# A minibinder for a Taylorella asinigenitalis toxin

The binder covers a surface made of helices, the neighbouring strands and the N-terminus of its target, the cytotoxic translational repressor of a toxin-antitoxin stability system from Taylorella asinigenitalis.

Target sequence: MYTIYETDIFISKVDKLLSTEERLKLCSYLSLNPYIGDVIPASGGCRKFRWEINNTGKRAGLRVIYKINLMHGEIYLLYIYRKSEISNLKSKFIEGLVRRNNESQ

Starting binder, 91 residues: QLREHFDEKFAKQVQYQLRLIARLIKKNMKKGVSEKEIIKKAKAVMKVAIELAKKVGGGKDVKKAFLKQMKKFRGKDKTIYSILKKVFKSL

Co-folded model of the target and the binder:
């Protein structure tokens, strides 16, 4: 079981994308499956996880950017977005997410 | 030592879930939603949170853990704590 921590940026994005119930399910799933996401090359170990919601009969393709602290069994949720809005995140953006998270620790 | 680390992680998970439910309650209060309707909405979410916690709890008394973490709201947010207690009792 991995402990879930949300960054301020993640919180600001997820409030517009997921209901409270959907957010609980996502976090529980990642807590039990920390390595399900693909490693993002040159990101300092960030992973990208695909999360799909069948909301009102339509599928919503979401992407979650997160990082694992293996030593402490922790998952830091860094960002969430719709695939339809962003095709690829730039490495400098991901580096910024990691830097802000490290500074807040 | 390992038992203490697991207990701390489980408590943090329950605390995280309760913070999300508290945010739901606060949002609806700001919108002027009636307390009766807020309790109904929060009850549905708390049922999900409890079932998810049972999957990771390793045989721990999940309801006892929720009660323990809920008490942390008493000093910070008496209105939220009151609503959480009503929701929990209604389960």
């Amino acid at each position: 079981m991995y402990t879930i921590y949300e960054t301020d940026i993640f919180i600001s994005k997820v409030d517009k994308l997921l209901s409270t119930e959907e957010r609980l399910k996502l976090c529980s799933y990642l807590s039990l499956n920390p390595y399900i996401g693909d490693v993002i090359p040159a990101s300092g170990g960030c992973r990208k996880f695909r999360w799909e919601i069948n909301n009102t009969g339509k599928r919503a393709g979401l992407r979650v950017i997160y990082k694992i602290n293996l030593m402490h069994g922790e998952i830091y949720l860094l960002y969430i977005y719709r695939k339809s809005e962003i095709s690829n995140l730039k490495s400098k953006f991901i580096e910024g997410l990691v830097r802000r998270n490290n500074e807040s620790q | 030592q390992l038992r203490e680390h697991f207990d701390e992680k489980f408590a943090k998970q329950v605390q995280y879930q309760l913070r999300l439910i508290a945010r739901l309650i606060k949002k609806n209060m700001k919108k002027g939603v009636s307390e009766k309707e807020i309790i109904k909405k929060a009850k549905a979410v708390m049922k999900v949170a409890i079932e998810l916690a049972k999957k990771v709890g390793g045989g721990k008394d999940v309801k006892k853990a929720f009660l323990k973490q809920m008490k942390k709201f008493r000093g910070k947010d008496k209105t939220i704590y009151s609503i959480l207690k009503k929701v929990f009792k209604s389960l």

All structures and effects described here come from a prediction model, and real binding may differ. Each candidate is compared with its parent, the best design up to that point.

## The target's central helix and adjoining strand

The first candidate changes Tyr16 to Gln in the binder's first helix, and ranks far worse. The tyrosine hydrogen-bonds to target Glu6 and rests against it and Cys27. With glutamine, the complex cannot be modelled reliably. A flexible amide may be a poor substitute for a flat ring here.

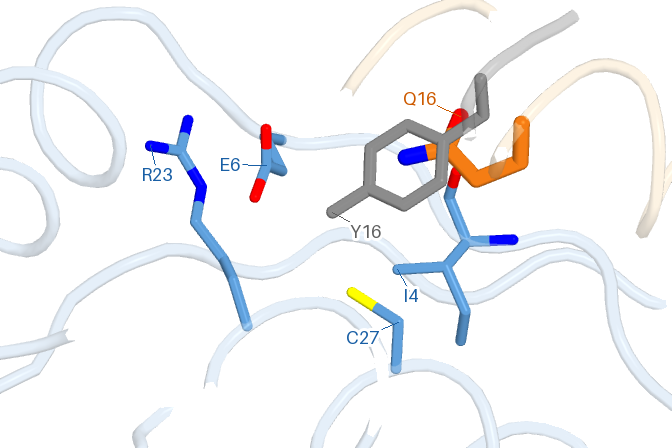
Tyr16 to Gln near target Ile4, Glu6, Arg23 and Cys27, with the old side chain gray, the new one orange and target residues blue. The close-ups each come from a single predicted structure, whose polar contacts are dashed; the text goes by what most predictions agree on, which may be fewer bonds.

Leu52 to Ile, in the second helix, ranks better and gives the new parent. Either side chain lies against target Leu24, Lys25 and Ser28. Elsewhere, binder Lys9 gains a hydrogen bond to target Thr3, while binder Gln13 and Val45 reach target Met1 and Glu21, respectively. The benefit may reflect a small shift in how the binder sits.

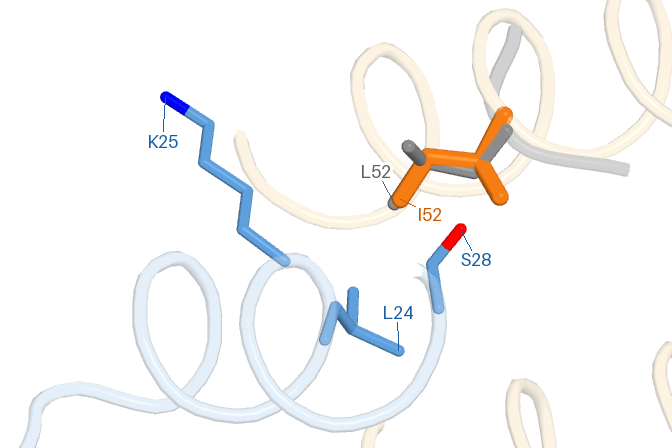
Leu52 to Ile beside target Leu24, Lys25 and Ser28.

With Leu20 to Ile in the first helix, predicted binding is much weaker. Contact with target Arg23 and Leu24 persists, but binder Lys9 loses its hydrogen bond to target Thr3. The local contacts do not explain so large a drop.

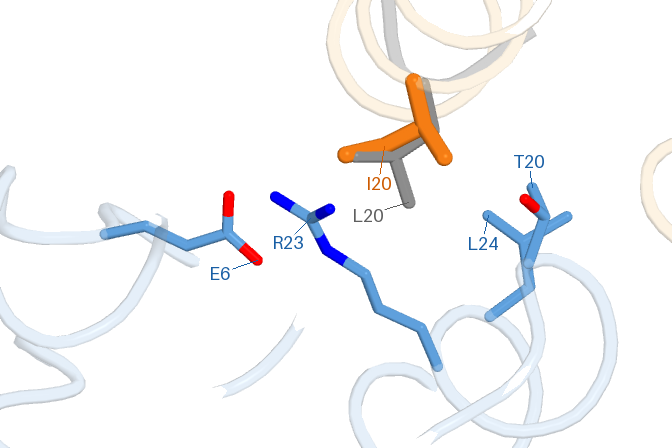
Leu20 to Ile among target Glu6, Thr20, Arg23 and Leu24.

## Around the target's N-terminus

Gln13 to Glu ranks worse. Both side chains touch target Met1, so the contacts offer no explanation, although a negative charge may be costly beside the nonpolar methionine.

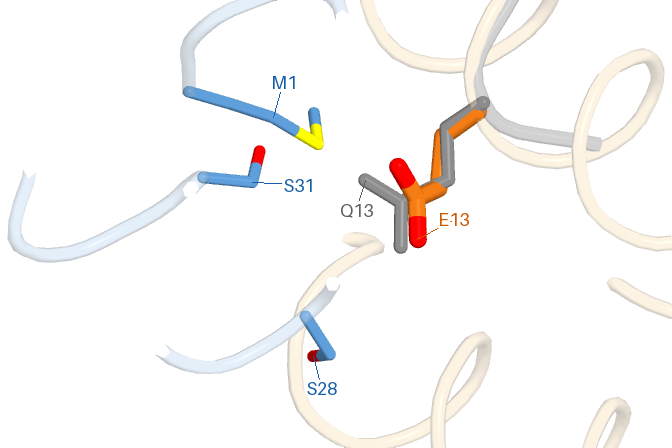
Gln13 to Glu near target Met1, Ser28 and Ser31.

A candidate combining Phe10 to Tyr with Leu20 to Gly ranks far worse, and has no dependable docked structure. In the parent, binder Phe10 contacts target Met1, and binder Leu20 covers target Arg23 and Leu24. Glycine removes a packing side chain and tends to destabilize helices, while tyrosine adds a polar hydroxyl. Either could be responsible.

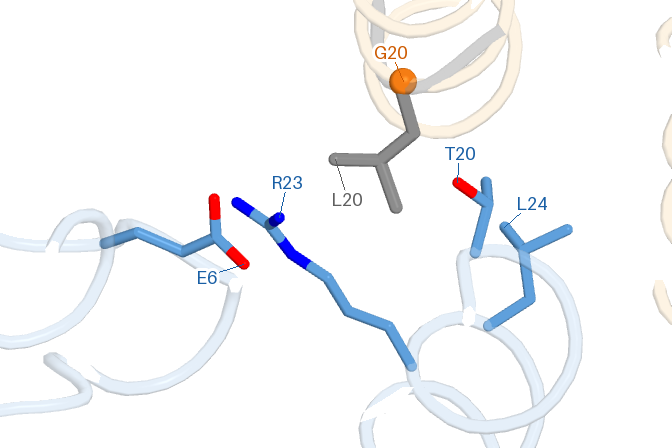
Leu20 to Gly, laid onto the parent's pose, with target Glu6, Thr20, Arg23 and Leu24.

Lys9 to Arg is predicted to bind more weakly. The lysine hydrogen-bonds to target Thr3 and the backbone of His72 and Gly73, whereas arginine only grazes target Met1 and Thr3. Binder Val45 also loses touch with target Glu21. Although the charge is preserved, the broad guanidinium group apparently fits this site less well than lysine's compact tip.

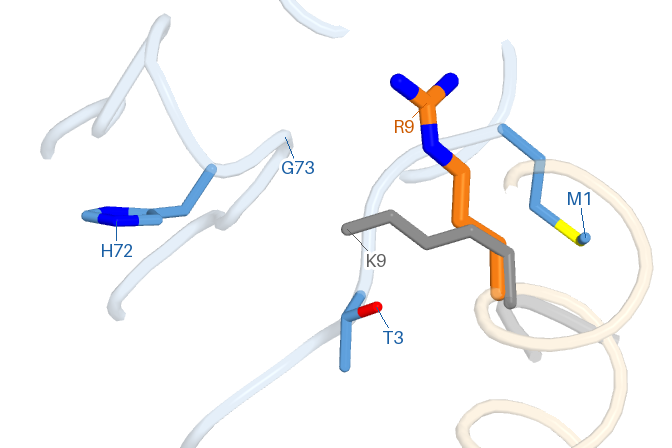
Lys9 to Arg near target Met1, Thr3, His72 and Gly73.

## The second helix and the Met1 contact

Val45 to Ala ranks better and is carried forward. Valine touches target Thr20 and Glu21, and alanine keeps only Thr20. However, binder Leu24 now meets target Thr20, and binder Val48 and Ala49 meet target Leu24. The smaller side chain probably lets the helices settle closer together.

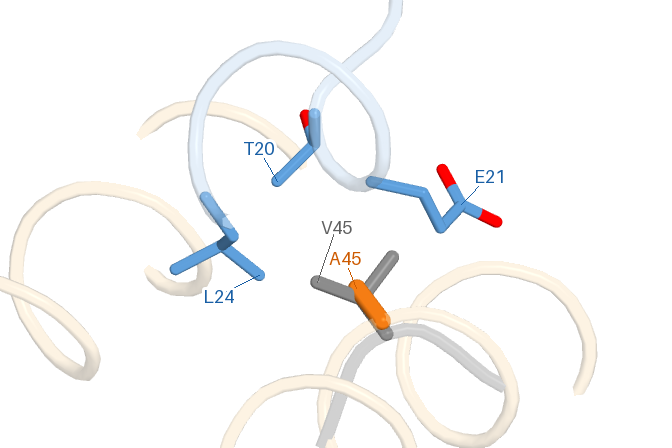
Val45 to Ala facing target Thr20, Glu21 and Leu24.

Changing Phe10 to Leu gives a far worse rank. Leucine scarcely reaches target Met1, on which the phenylalanine rests. Binder Phe6 also loses Met1, and binder Lys9 loses its hydrogen bonds to target Thr3 and His72. The ring may help position this whole end of the first helix.

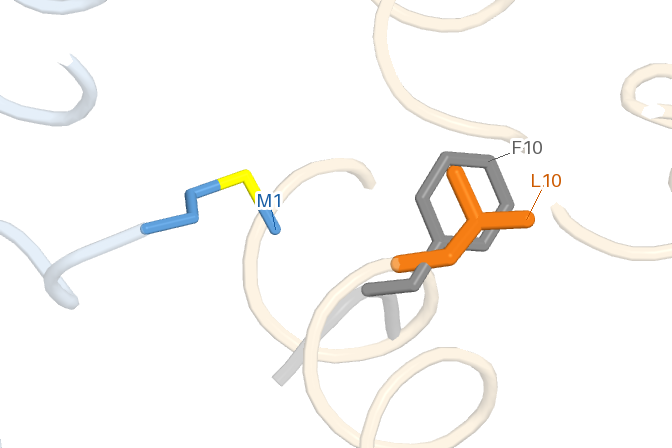
Phe10 to Leu beside target Met1.

The reversion Ile52 to Leu leaves the rank about the same, so the parent keeps isoleucine. Leucine retains target Leu24 and Ser28 and adds Lys25. Isoleucine's earlier advantage is not evident with Ala45 present.

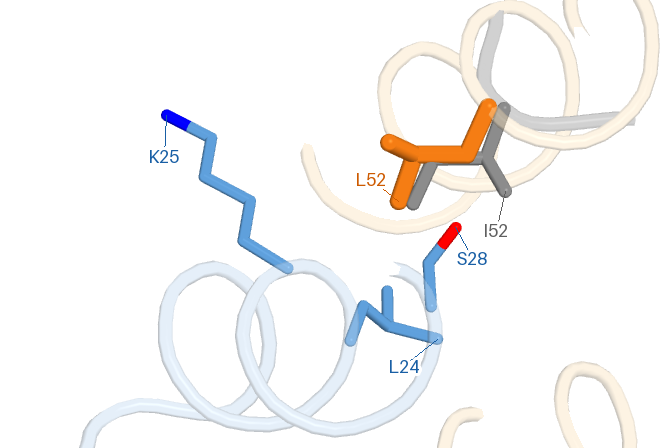
Ile52 to Leu against target Leu24, Lys25 and Ser28.

## Facing target Thr20 and Glu21

Leu24 to Ile, in the binder's first helix, ranks far worse. The leucine lies against target Thr20, but the isoleucine candidate has no credible placement on the target. Branching next to the backbone may crowd this spot or strain the helix.

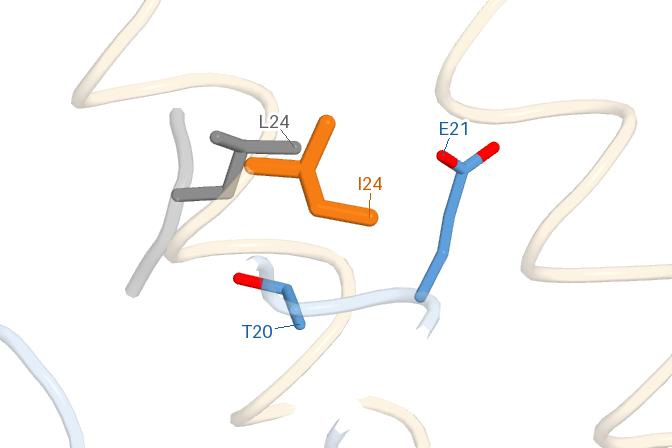
Binder Leu24 to Ile near target Thr20 and Glu21.

For Ala45 to Leu, predicted binding is much weaker. Alanine sits against target Thr20, and with leucine the binding mode becomes uncertain. Together with the gain on replacing valine, this suggests there is little room here.

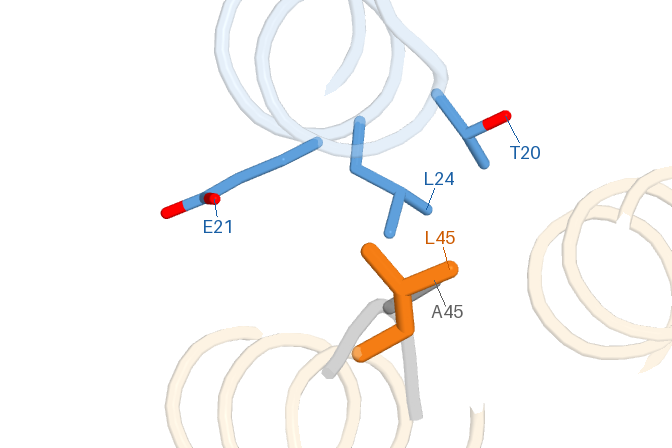
Ala45 to Leu facing target Thr20, Glu21 and Leu24.

Val48 to Arg ranks far worse, with no trustworthy model of the complex. The valine nestles among target Glu21, Leu24 and Lys25. Arginine could in principle pair with the glutamate, but its length and the nearby positive lysine probably count against it.

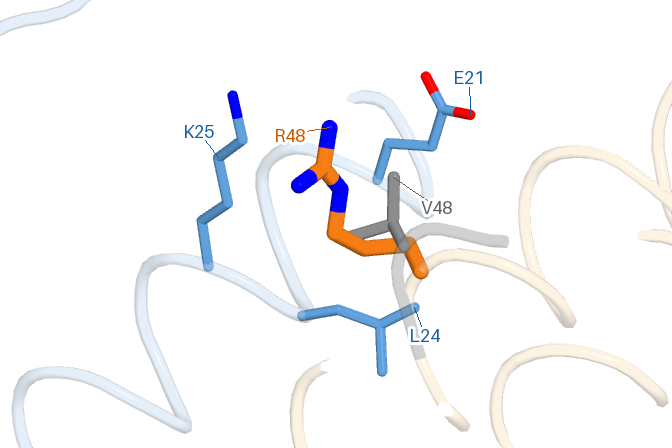
Val48 to Arg among target Glu21, Leu24 and Lys25.

## Across the middle of the interface

Tyr16 to His together with Leu20 to Ile ranks better, and both mutations pass to the new parent. Histidine keeps the hydrogen bond to target Glu6 and the packing against Ile4 and Cys27, though it no longer lies against Glu6. Binder Ile20 still covers target Arg23 and Leu24, and binder Arg23 gains packing against target Asp15.

Ile20 alone ranked far worse in an earlier parent, so its effect seems to depend on its surroundings, perhaps the smaller ring at position 16 or the alanine at 45. Histidine is not tested alone, and neither mutation can take sole credit.

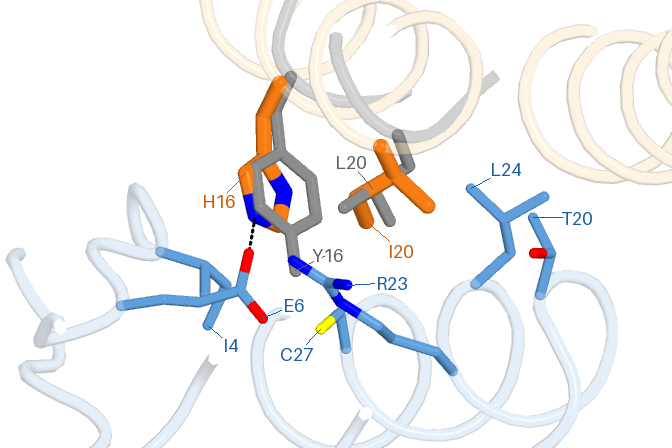
Tyr16 to His and Leu20 to Ile with target Ile4, Glu6, Thr20, Arg23, Leu24 and Cys27.

Binder Leu24 to Asn makes little difference to the rank and is not adopted. A hydrogen bond to target Thr20 replaces the packing against it. Asparagine, like leucine and unlike isoleucine, branches away from the backbone, so shape may matter more here than polarity.

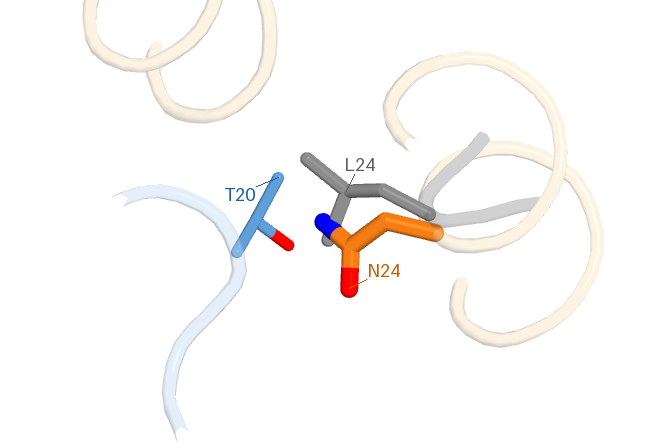
Binder Leu24 to Asn beside target Thr20.

In this parent, Ile52 to Leu ranks about the same, and isoleucine stays. Both residues contact target Leu24, Lys25 and Ser28, consistent with a patch that accepts either hydrophobic shape.

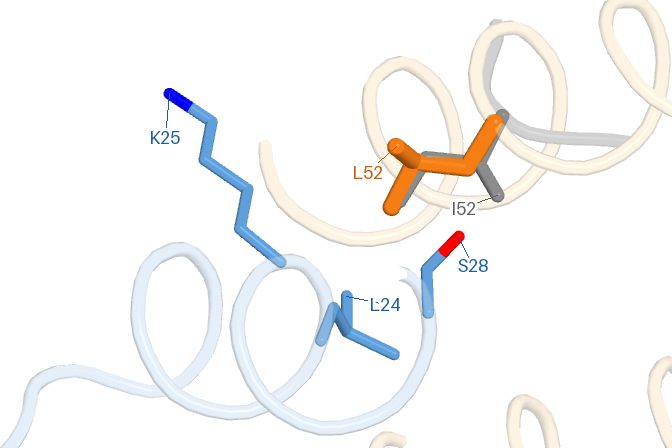
Ile52 to Leu near target Leu24, Lys25 and Ser28.

## The ends of the first helix's footprint

Pairing Lys9 to Arg with Phe10 to Leu ranks worse. Arginine gives up lysine's hydrogen bonds to target Thr3, His72 and Gly73 and merely brushes Met1. Position 10 touches that methionine only lightly before and after. Binder Phe6 loses target Met1, binder Arg23 loses its packing against target Asp15, and binder Ala49 loses target Leu24. Each mutation was unfavorable alone, and combining them brings no rescue.

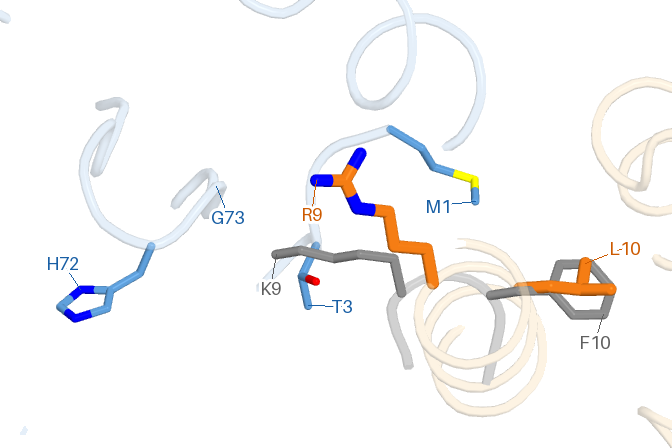
Lys9 to Arg and Phe10 to Leu near target Met1, Thr3, His72 and Gly73.

Binder Arg23 to Val is expected to bind more weakly. The arginine lies along target Ile11 and Asp15 and forms a salt bridge with the latter, despite being close to the like charge of target Arg23. Valine makes only slight contact with that target arginine. Binder Lys27 takes over the pairing with target Asp15, apparently without fully compensating.

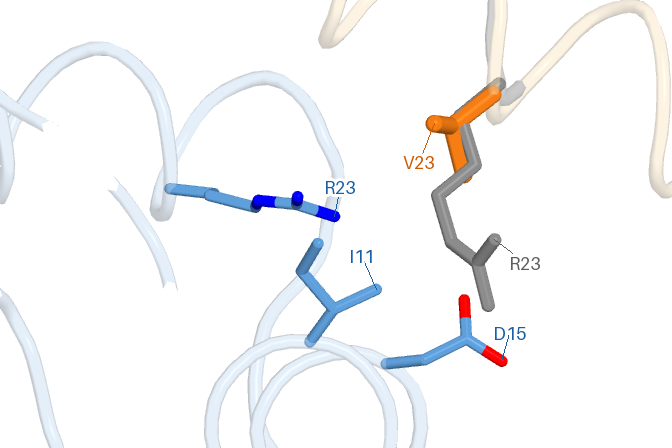
Binder Arg23 to Val near target Ile11, Asp15 and Arg23.

## What the predictions favor on this surface

The best design carries Tyr16 to His, Leu20 to Ile, Val45 to Ala and Leu52 to Ile. It ranks far better than the starting binder, and its interface is modelled with confidence.

Final sequence: QLREHFDEKFAKQVQHQLRIIARLIKKNMKKGVSEKEIIKKAKAAMKVAIEIAKKVGGGKDVKKAFLKQMKKFRGKDKTIYSILKKVFKSL

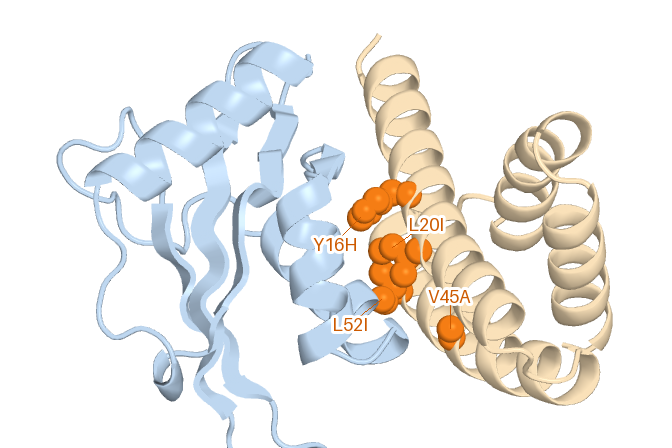
The final complex, with the target pale blue, the binder pale orange and the side chains that differ from the start as orange spheres.

Along the binder's first helix, the predictions favor Lys9 for hydrogen bonding to target Thr3 and the His72 and Gly73 backbone, with Phe10 and neutral Gln13 near target Met1. Position 16 appears to need a ring that can hydrogen-bond to target Glu6 while packing against Ile4 and Cys27. Position 20 suits a hydrophobic residue over target Arg23 and Leu24, with isoleucine favored only in a parent that also has His16 and Ala45. Binder Arg23 supplies a long, positive partner for target Asp15, and position 24 accepts leucine or asparagine opposite target Thr20.

On the second helix, the predictions favor close, nonpolar packing against the target's central helix: small alanine at 45, compact valine at 48, and isoleucine or leucine at 52. They disfavor bulk at 45, arginine at 9 or 48, loss of the ring at 10 or 16, glutamate at 13, valine at 23 and isoleucine at 24.